# Fitting a minibinder to a bacterial phosphomethylpyrimidine kinase

The target, a bacterial phosphomethylpyrimidine kinase or one domain of it: MKEYILNLEKEFSLIENGFKEEEESRALADYQTNNNAYTKELAFLAFKSNVYQVRMYSVFLFGYLLSYEEILIFMRDEVSKDNNWRVQEVLAKAFDEFCNQTGYEKSLPVIDDWLQNNNPNVRRAVTEGLRIWTSRPYFKDNPDEAIKRIASLKEDSSEYVRKSVGNALRDISKKFPEFIK

The starting binder, 69 residues long: EEEYFFFFEEIERSLLKLVAEKDPKSPEEVISITKDFFKENGFYNDDQAIFLDDLIKDVVEAWERKQRQ

Predicted starting complex, target first:
């Protein structure tokens, strides 16, 4: 397993601009060809890499491993502390994948918990990850439930969060112009 | 039914396209193009400035790689 990660580091360090396509494709393939216990161990070891593209790969894997509460906690508490902006983009994607597989209505307690987190990366992972909110199951039939959550962060202390909120509200206004003023 | 998109990755893709269109002759011109794009899109807070500096670096490096080809 350590040798596989060293090979990933060599391969992925060559990805120009750190674009996600190769990291995401590899994570999906490895998830599909291995059992969950192996994939979980691989993801945690890969996240320790100094190569940010390998950490992106690890977070894509975390997004598939949703039956493990420890992974959700790790994403909230440890992945959110990563200093690389591309890793934070993948965190948002992984959070949406969690909600999609769990069910968006069933995910409301986790959504609300993360939206109240002290770390703006955790709050932003929700507001950005679920974009376009009103195209998501549950929220497309309940746009007011999306709007109230997004709008509650309109005056967030973090510009990183406020930009995501603004984009999310613009998405909704294109579909439901009467709800946004 | 749109797929989730990475907001800053999509910004980087747009910047690389814009830089290619403007055909700058120096890294300083690349930086200027990128900063003008940020101003037009309202990116000017200090928290965002840290991520924006990393994004500027990535755009300059991508442009420099193309100059060597």

The site was mostly helical, with target aromatics F19, W85 and Y160 set among charged residues such as K20, R86, E89, K93, E159 and K163. The binder met it with its N-terminal loop, helices 1 and 3, and the stretch from the end of helix 2 into the following loop.

Every structure here was modelled, and computation rather than experiment decided whether a change helped binding, hurt it or left it alone. Each candidate was built on the incumbent, the best design so far, and compared with it. Swaps always refer to the binder.

## The N-terminal segment and helix 3

The first candidate, F8Y in helix 1, was predicted to diminish binding. F8 had rested against target W85, E89 and Y160, with a backbone hydrogen bond to E89. Tyrosine adds only a hydroxyl, yet the variant could not be placed reliably, so its contacts offered no explanation.

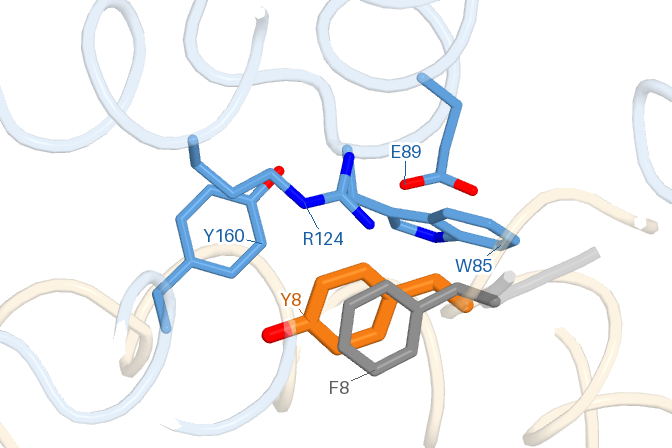
F8Y beside target W85, E89, R124 and Y160, with the old side chain gray, the new one orange and target residues blue. Each close-up shows one of several predicted models, with close polar atoms joined by dashes; the description keeps to bonds found in a majority of the models.

With L55R in helix 3, predicted affinity decreased. L55 had lain against target W85, and the arginine variant had no dependable binding geometry. A positive charge may be a poor substitute for a hydrophobic contact, especially near target R86.

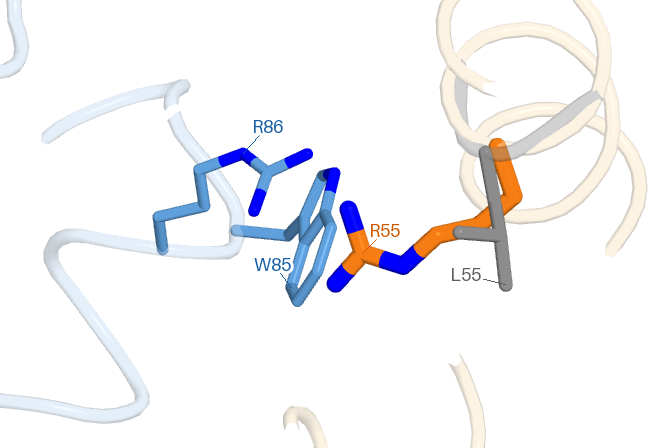
L55R, overlaid on the earlier pose, with target W85 and R86.

Pairing F6L in the N-terminal loop with E9R in helix 1 gave a candidate expected to be a weaker binder. F6 had nestled among target K20, F60, E89, V90 and K93, while E9 touched F19 and held K20 through a salt bridge and a hydrogen bond to its backbone. The new placement was uncertain, and either the lost ring or the reversed charge could have been responsible.

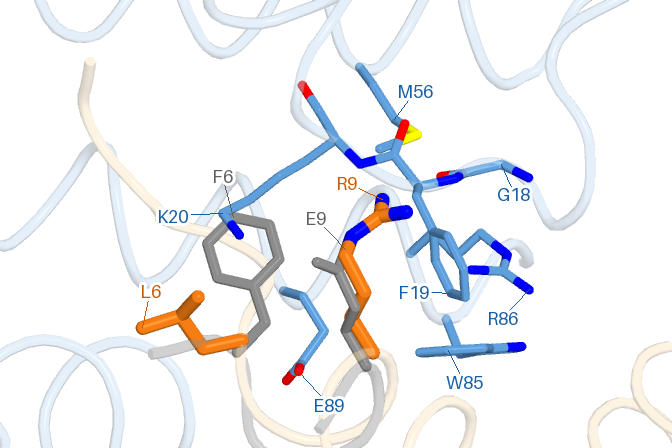
E9R and F6L, overlaid on the earlier pose, near target F19, K20, W85, R86 and E89.

F6G alone was predicted to bind more weakly. Glycine removed the entire side chain from the pocket around target F60 and V90 and would also make the loop more flexible. No convincing complex emerged, suggesting that the ring helped anchor the binder.

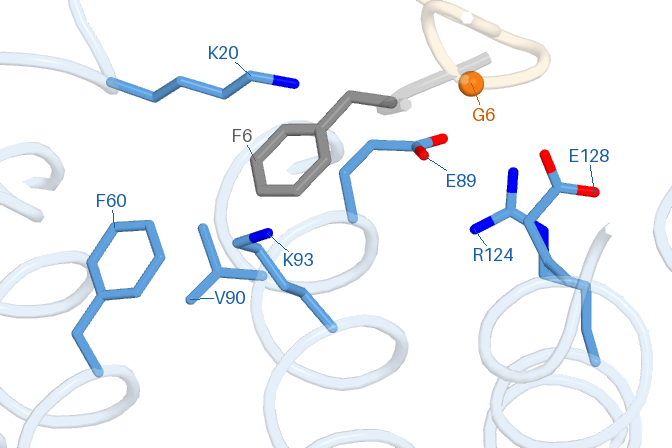
F6G with target K20, F60, E89, V90 and K93.

The combination of E9R and L55P was inferior by the score, and its position on the target was unresolved. Arginine would trade attraction to target K20 for repulsion, while proline could distort helix 3 where leucine had met W85. The two effects could not be separated.

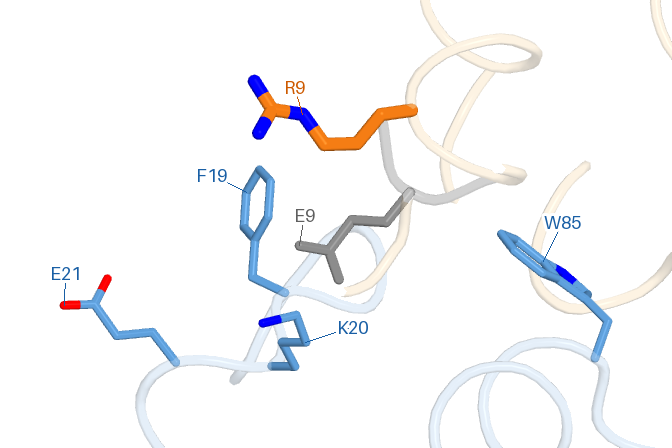
E9R with target F19, K20, E21 and W85.

Predicted affinity fell for F6L with Y44K, a swap in the loop after helix 2. Y44 had only grazed target E159, whereas F6 was extensively packed. The smaller leucine was therefore a plausible cause, but the swaps came together and the modelled complex was unreliable. The starting design remained the incumbent.

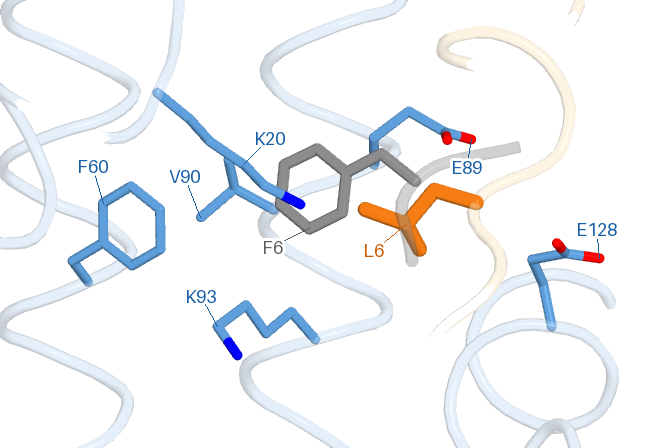
F6L among target K20, F60, E89, V90 and K93.

## Around target W85 and its neighbours

F51Y in helix 3 was predicted to boost binding. The ring still sat against target W85 and Y160, and its new hydroxyl could reach N121, with which Y51 formed a hydrogen bond. Adding a polar partner without giving up the packing probably explained the gain. This candidate became the incumbent.

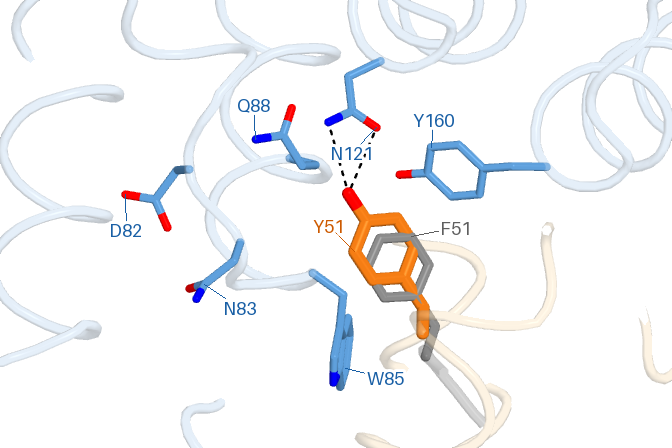
F51Y with target W85, Q88, N121 and Y160.

Next came E9V with Y51L, expected to be a much weaker binder. Valine could not form the salt bridge to target K20, and leucine had neither the ring that met W85 and Y160 nor the hydroxyl for N121. No trustworthy placement was found, and either loss may have mattered.

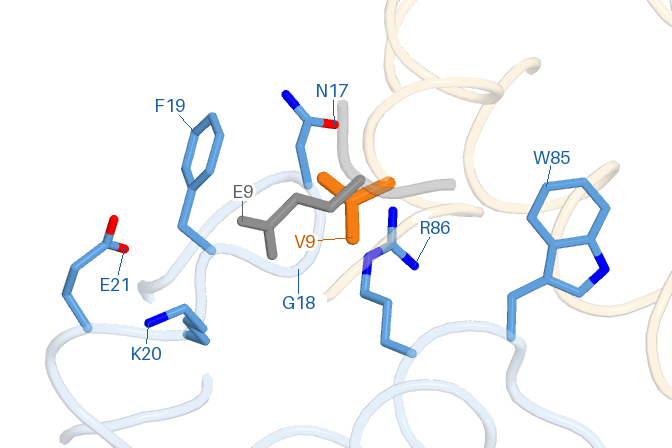
E9V near target F19, K20, E21 and W85.

F8I, together with R65Q in helix 3, sharply decreased predicted affinity. F8 had contacted target W85 and Y160, and R65 had hydrogen-bonded to N17. The variant's position was again uncertain. Branched isoleucine may fit poorly between aromatic rings, though the shorter, neutral glutamine could also have contributed.

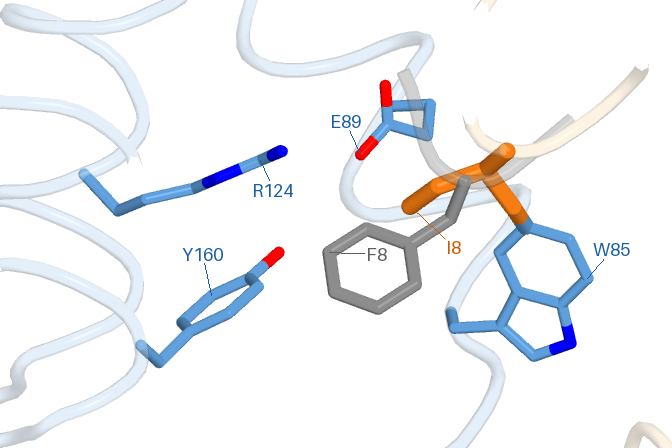
F8I with target W85, E89, R124 and Y160.

A candidate carrying F5W in the N-terminal loop and E12H in helix 1 was predicted to bind more weakly. Position 5 moved from target R131 to K93. H12 kept the contacts with F19 and W85 and added N17, but lost the salt bridge to R86. Binder F6 also slipped off target F60, and binder E9 lost its polar links to K20, so the disturbance apparently spread beyond the swapped residues.

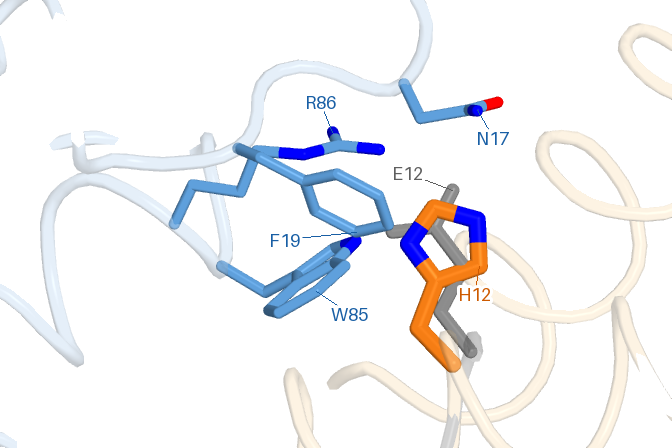
E12H with target N17, F19, W85 and R86.

F8Y combined with L55I was predicted to bind far more tightly. Y8 retained the contacts with target W85 and Y160 and the backbone hydrogen bond to E89, and now also leaned on E89 and R124. I55 stayed against W85, as leucine had, while binder E12 lost its contact with target F19.

Tyrosine suits a spot that mixes aromatic and charged neighbours, but F8Y alone had been unfavourable in the starting design. Its effect may have depended on Y51, I55 or both, or L55I may have supplied the gain. Both swaps joined F51Y in the new incumbent.

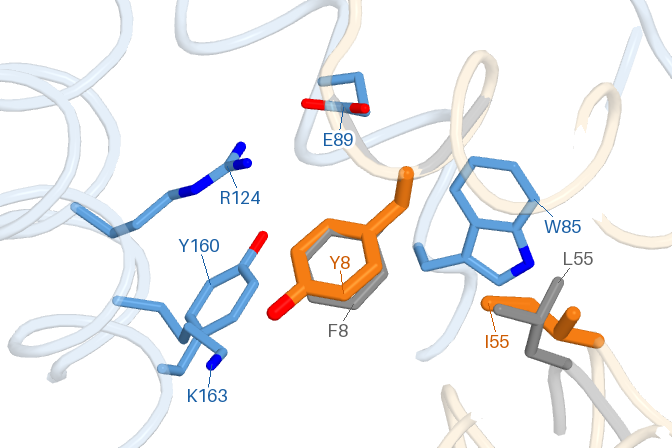
F8Y and L55I with target W85, E89, R124, Y160 and K163.

## The loops and the rim of the site

N45I and Q48I, both in the loop before helix 3, were predicted to diminish binding greatly. The backbone of N45 had hydrogen-bonded to target E159, but I45 made no lasting contact, and position 48 moved from Y160 to W85. The whole binder shifted, with its Y4 leaving target K20, E24 and K93 for R131. Branched hydrophobic residues may have reshaped this polar loop.

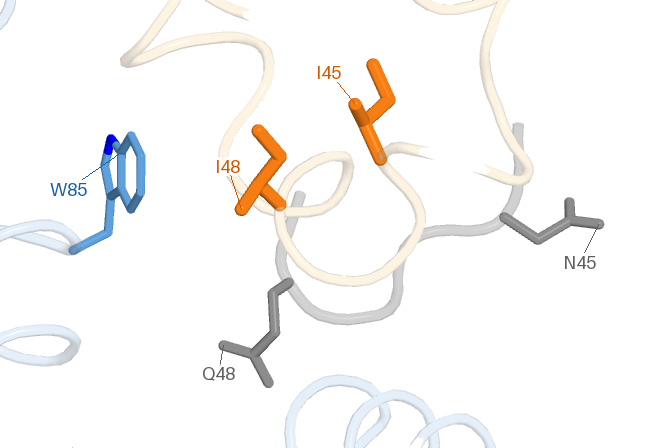
Q48I and N45I near target W85, with the old binder overlaid on the new pose.

E9Q with I50V in helix 3 was far inferior by the score. Q9 kept the hydrogen bond to the backbone of target K20 and avoided the like charge of E21, but gave up the salt bridge. I50 had only brushed target N83, and V50 made no consistent contact. Binder Y4 also lost target K20 and E24. The missing charge was a reasonable suspect, although I50V could have altered the binder's own packing.

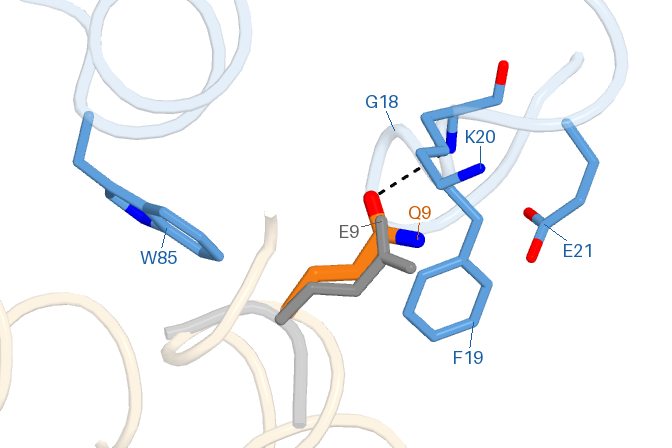
E9Q with target F19, K20, E21 and W85.

Swapping in Y4E and F6M in the N-terminal loop produced a large drop in predicted affinity. Y4 had lain against target K20 and K93 and hydrogen-bonded to E24, whereas E4 merely skimmed R131. M6 did not settle into the phenylalanine's pocket. With both rings gone, the loop seemed to lose its hold, and the distant contacts of binder G42 with target K163 and binder D47 with target S158 suffered too.

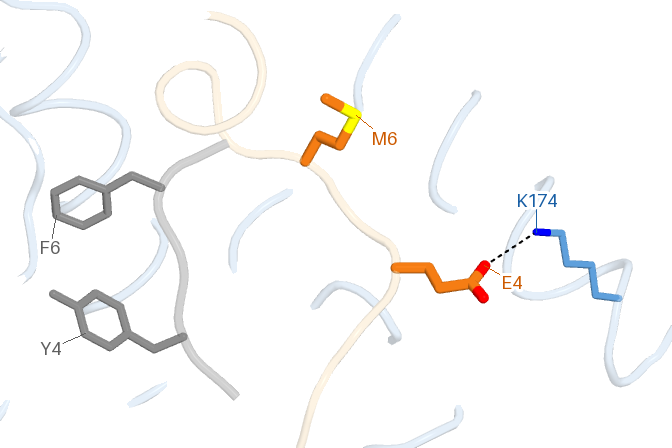
F6M and Y4E, with the old binder overlaid on the new pose and target K174 drawn.

D47E, in the loop before helix 3, was expected to be a weaker binder. The longer acid kept its packing and hydrogen bond with target S158 but lost the bond to the backbone of E159. Binder Q48 gained contact with target E159, yet the backbone bonds from G42 to target K163 and from N45 to target E159 vanished. One extra methylene apparently put the loop out of register.

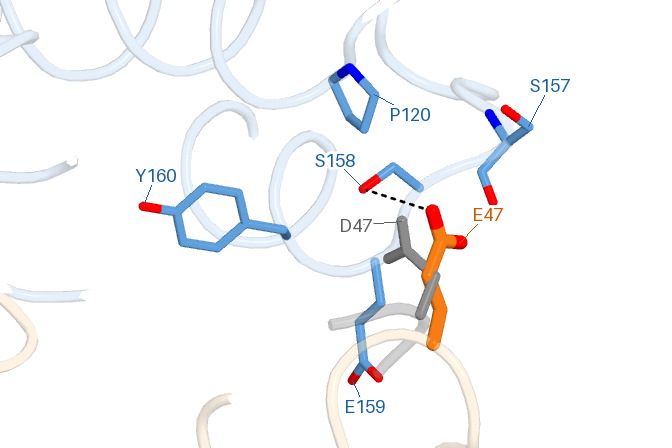
D47E with target S157, S158, E159 and Y160.

In the same loop, G42W with D46N decreased predicted affinity. W42 preserved the backbone hydrogen bond to target K163 but added no packing. N46 removed a like charge near target E159, yet lost its backbone bond to that residue. Binder N45 and D47 lost hydrogen bonds to target E159 and S158, respectively, and binder Y8 left target R124. Loop shape may have mattered more than relieving the repulsion.

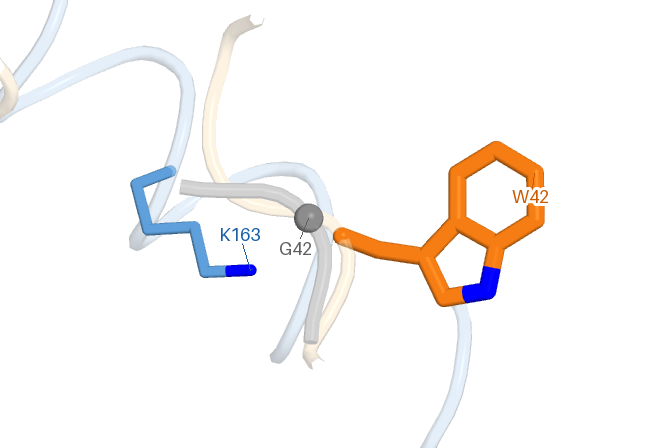
G42W beside target K163, with the old binder overlaid on the new pose.

D54Q in helix 3 was predicted to bind more weakly. D54 had made only glancing contact with target N83 and W85, while the longer Q54 hydrogen-bonded to both backbones and packed against W85. Binder Y8 lost target R124, but the contacts did not clearly explain why that would outweigh the additions.

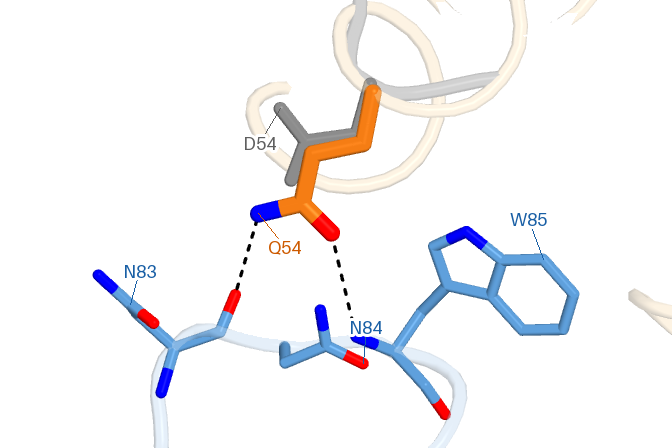
D54Q with target N83, N84 and W85.

Y4R with F7L in helix 1 was inferior by the score. L7 kept the backbone hydrogen bond to target E89. R4 abandoned the tyrosine's contacts with K20, E24 and K93 and only brushed E128 and R131. A positive charge may be unwelcome between those lysines, though a cost from F7L could not be excluded.

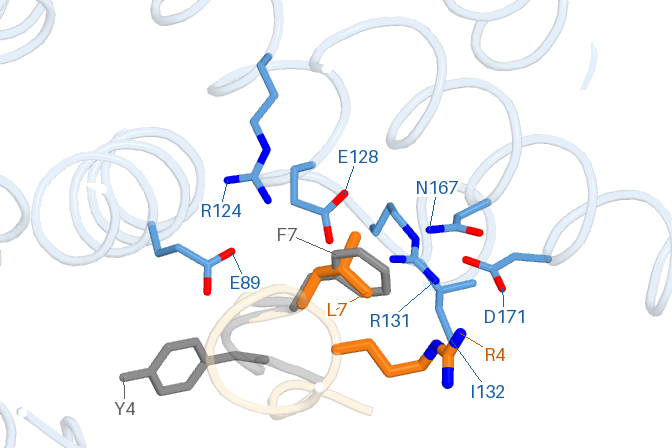
Y4R and F7L, with the old binder overlaid on the new pose, near target E89, R124, E128 and R131.

## What this target wants

The best design overall carried F8Y, F51Y and L55I. It had a confidently modelled interface and was predicted to bind far more tightly than the start.

Its sequence: EEEYFFFYEEIERSLLKLVAEKDPKSPEEVISITKDFFKENGFYNDDQAIYLDDIIKDVVEAWERKQRQ

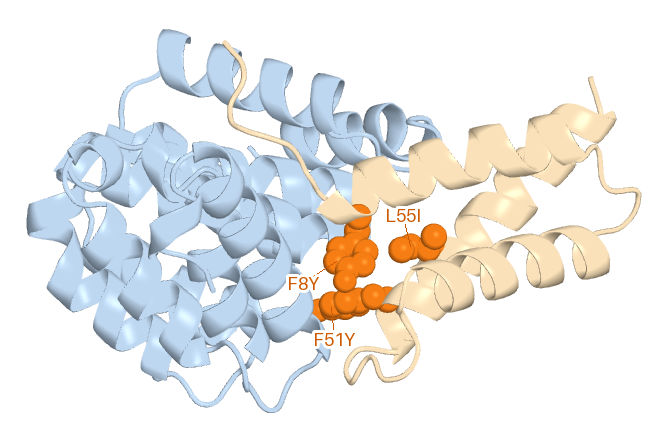
The final complex, with the target pale blue, the binder pale orange and side chains that differ from the start as orange spheres.

The predictions favor an aromatic and hydrophobic cluster around target W85 and Y160, built from binder Y8, Y51 and I55. The clearest single lesson was tyrosine at 51, which kept its packing while reaching target N121. Y8 and I55 were favored only as a pair, with Y51 already present.

They also favor keeping F6 in the pocket by target F60 and V90, and Y4 against target K20, E24 and K93. Binder acids at 9 and 12 complemented target K20 and R86, although the evidence for these and for Y4 came from paired swaps. Untested salt bridges joined binder D58 to target R86 and binder R13 to target E21. Along target S158, E159 and K163, the models favored the original loop, with its backbone hydrogen bonds and a short aspartate at 47.

The predictions argue against removing the ring at 6, placing arginine at 55, lengthening the acid at 47 or putting glutamine at 54. More tentatively, they discourage neutralizing or reversing the charge at 9 and adding bulky hydrophobic residues to the loop before helix 3.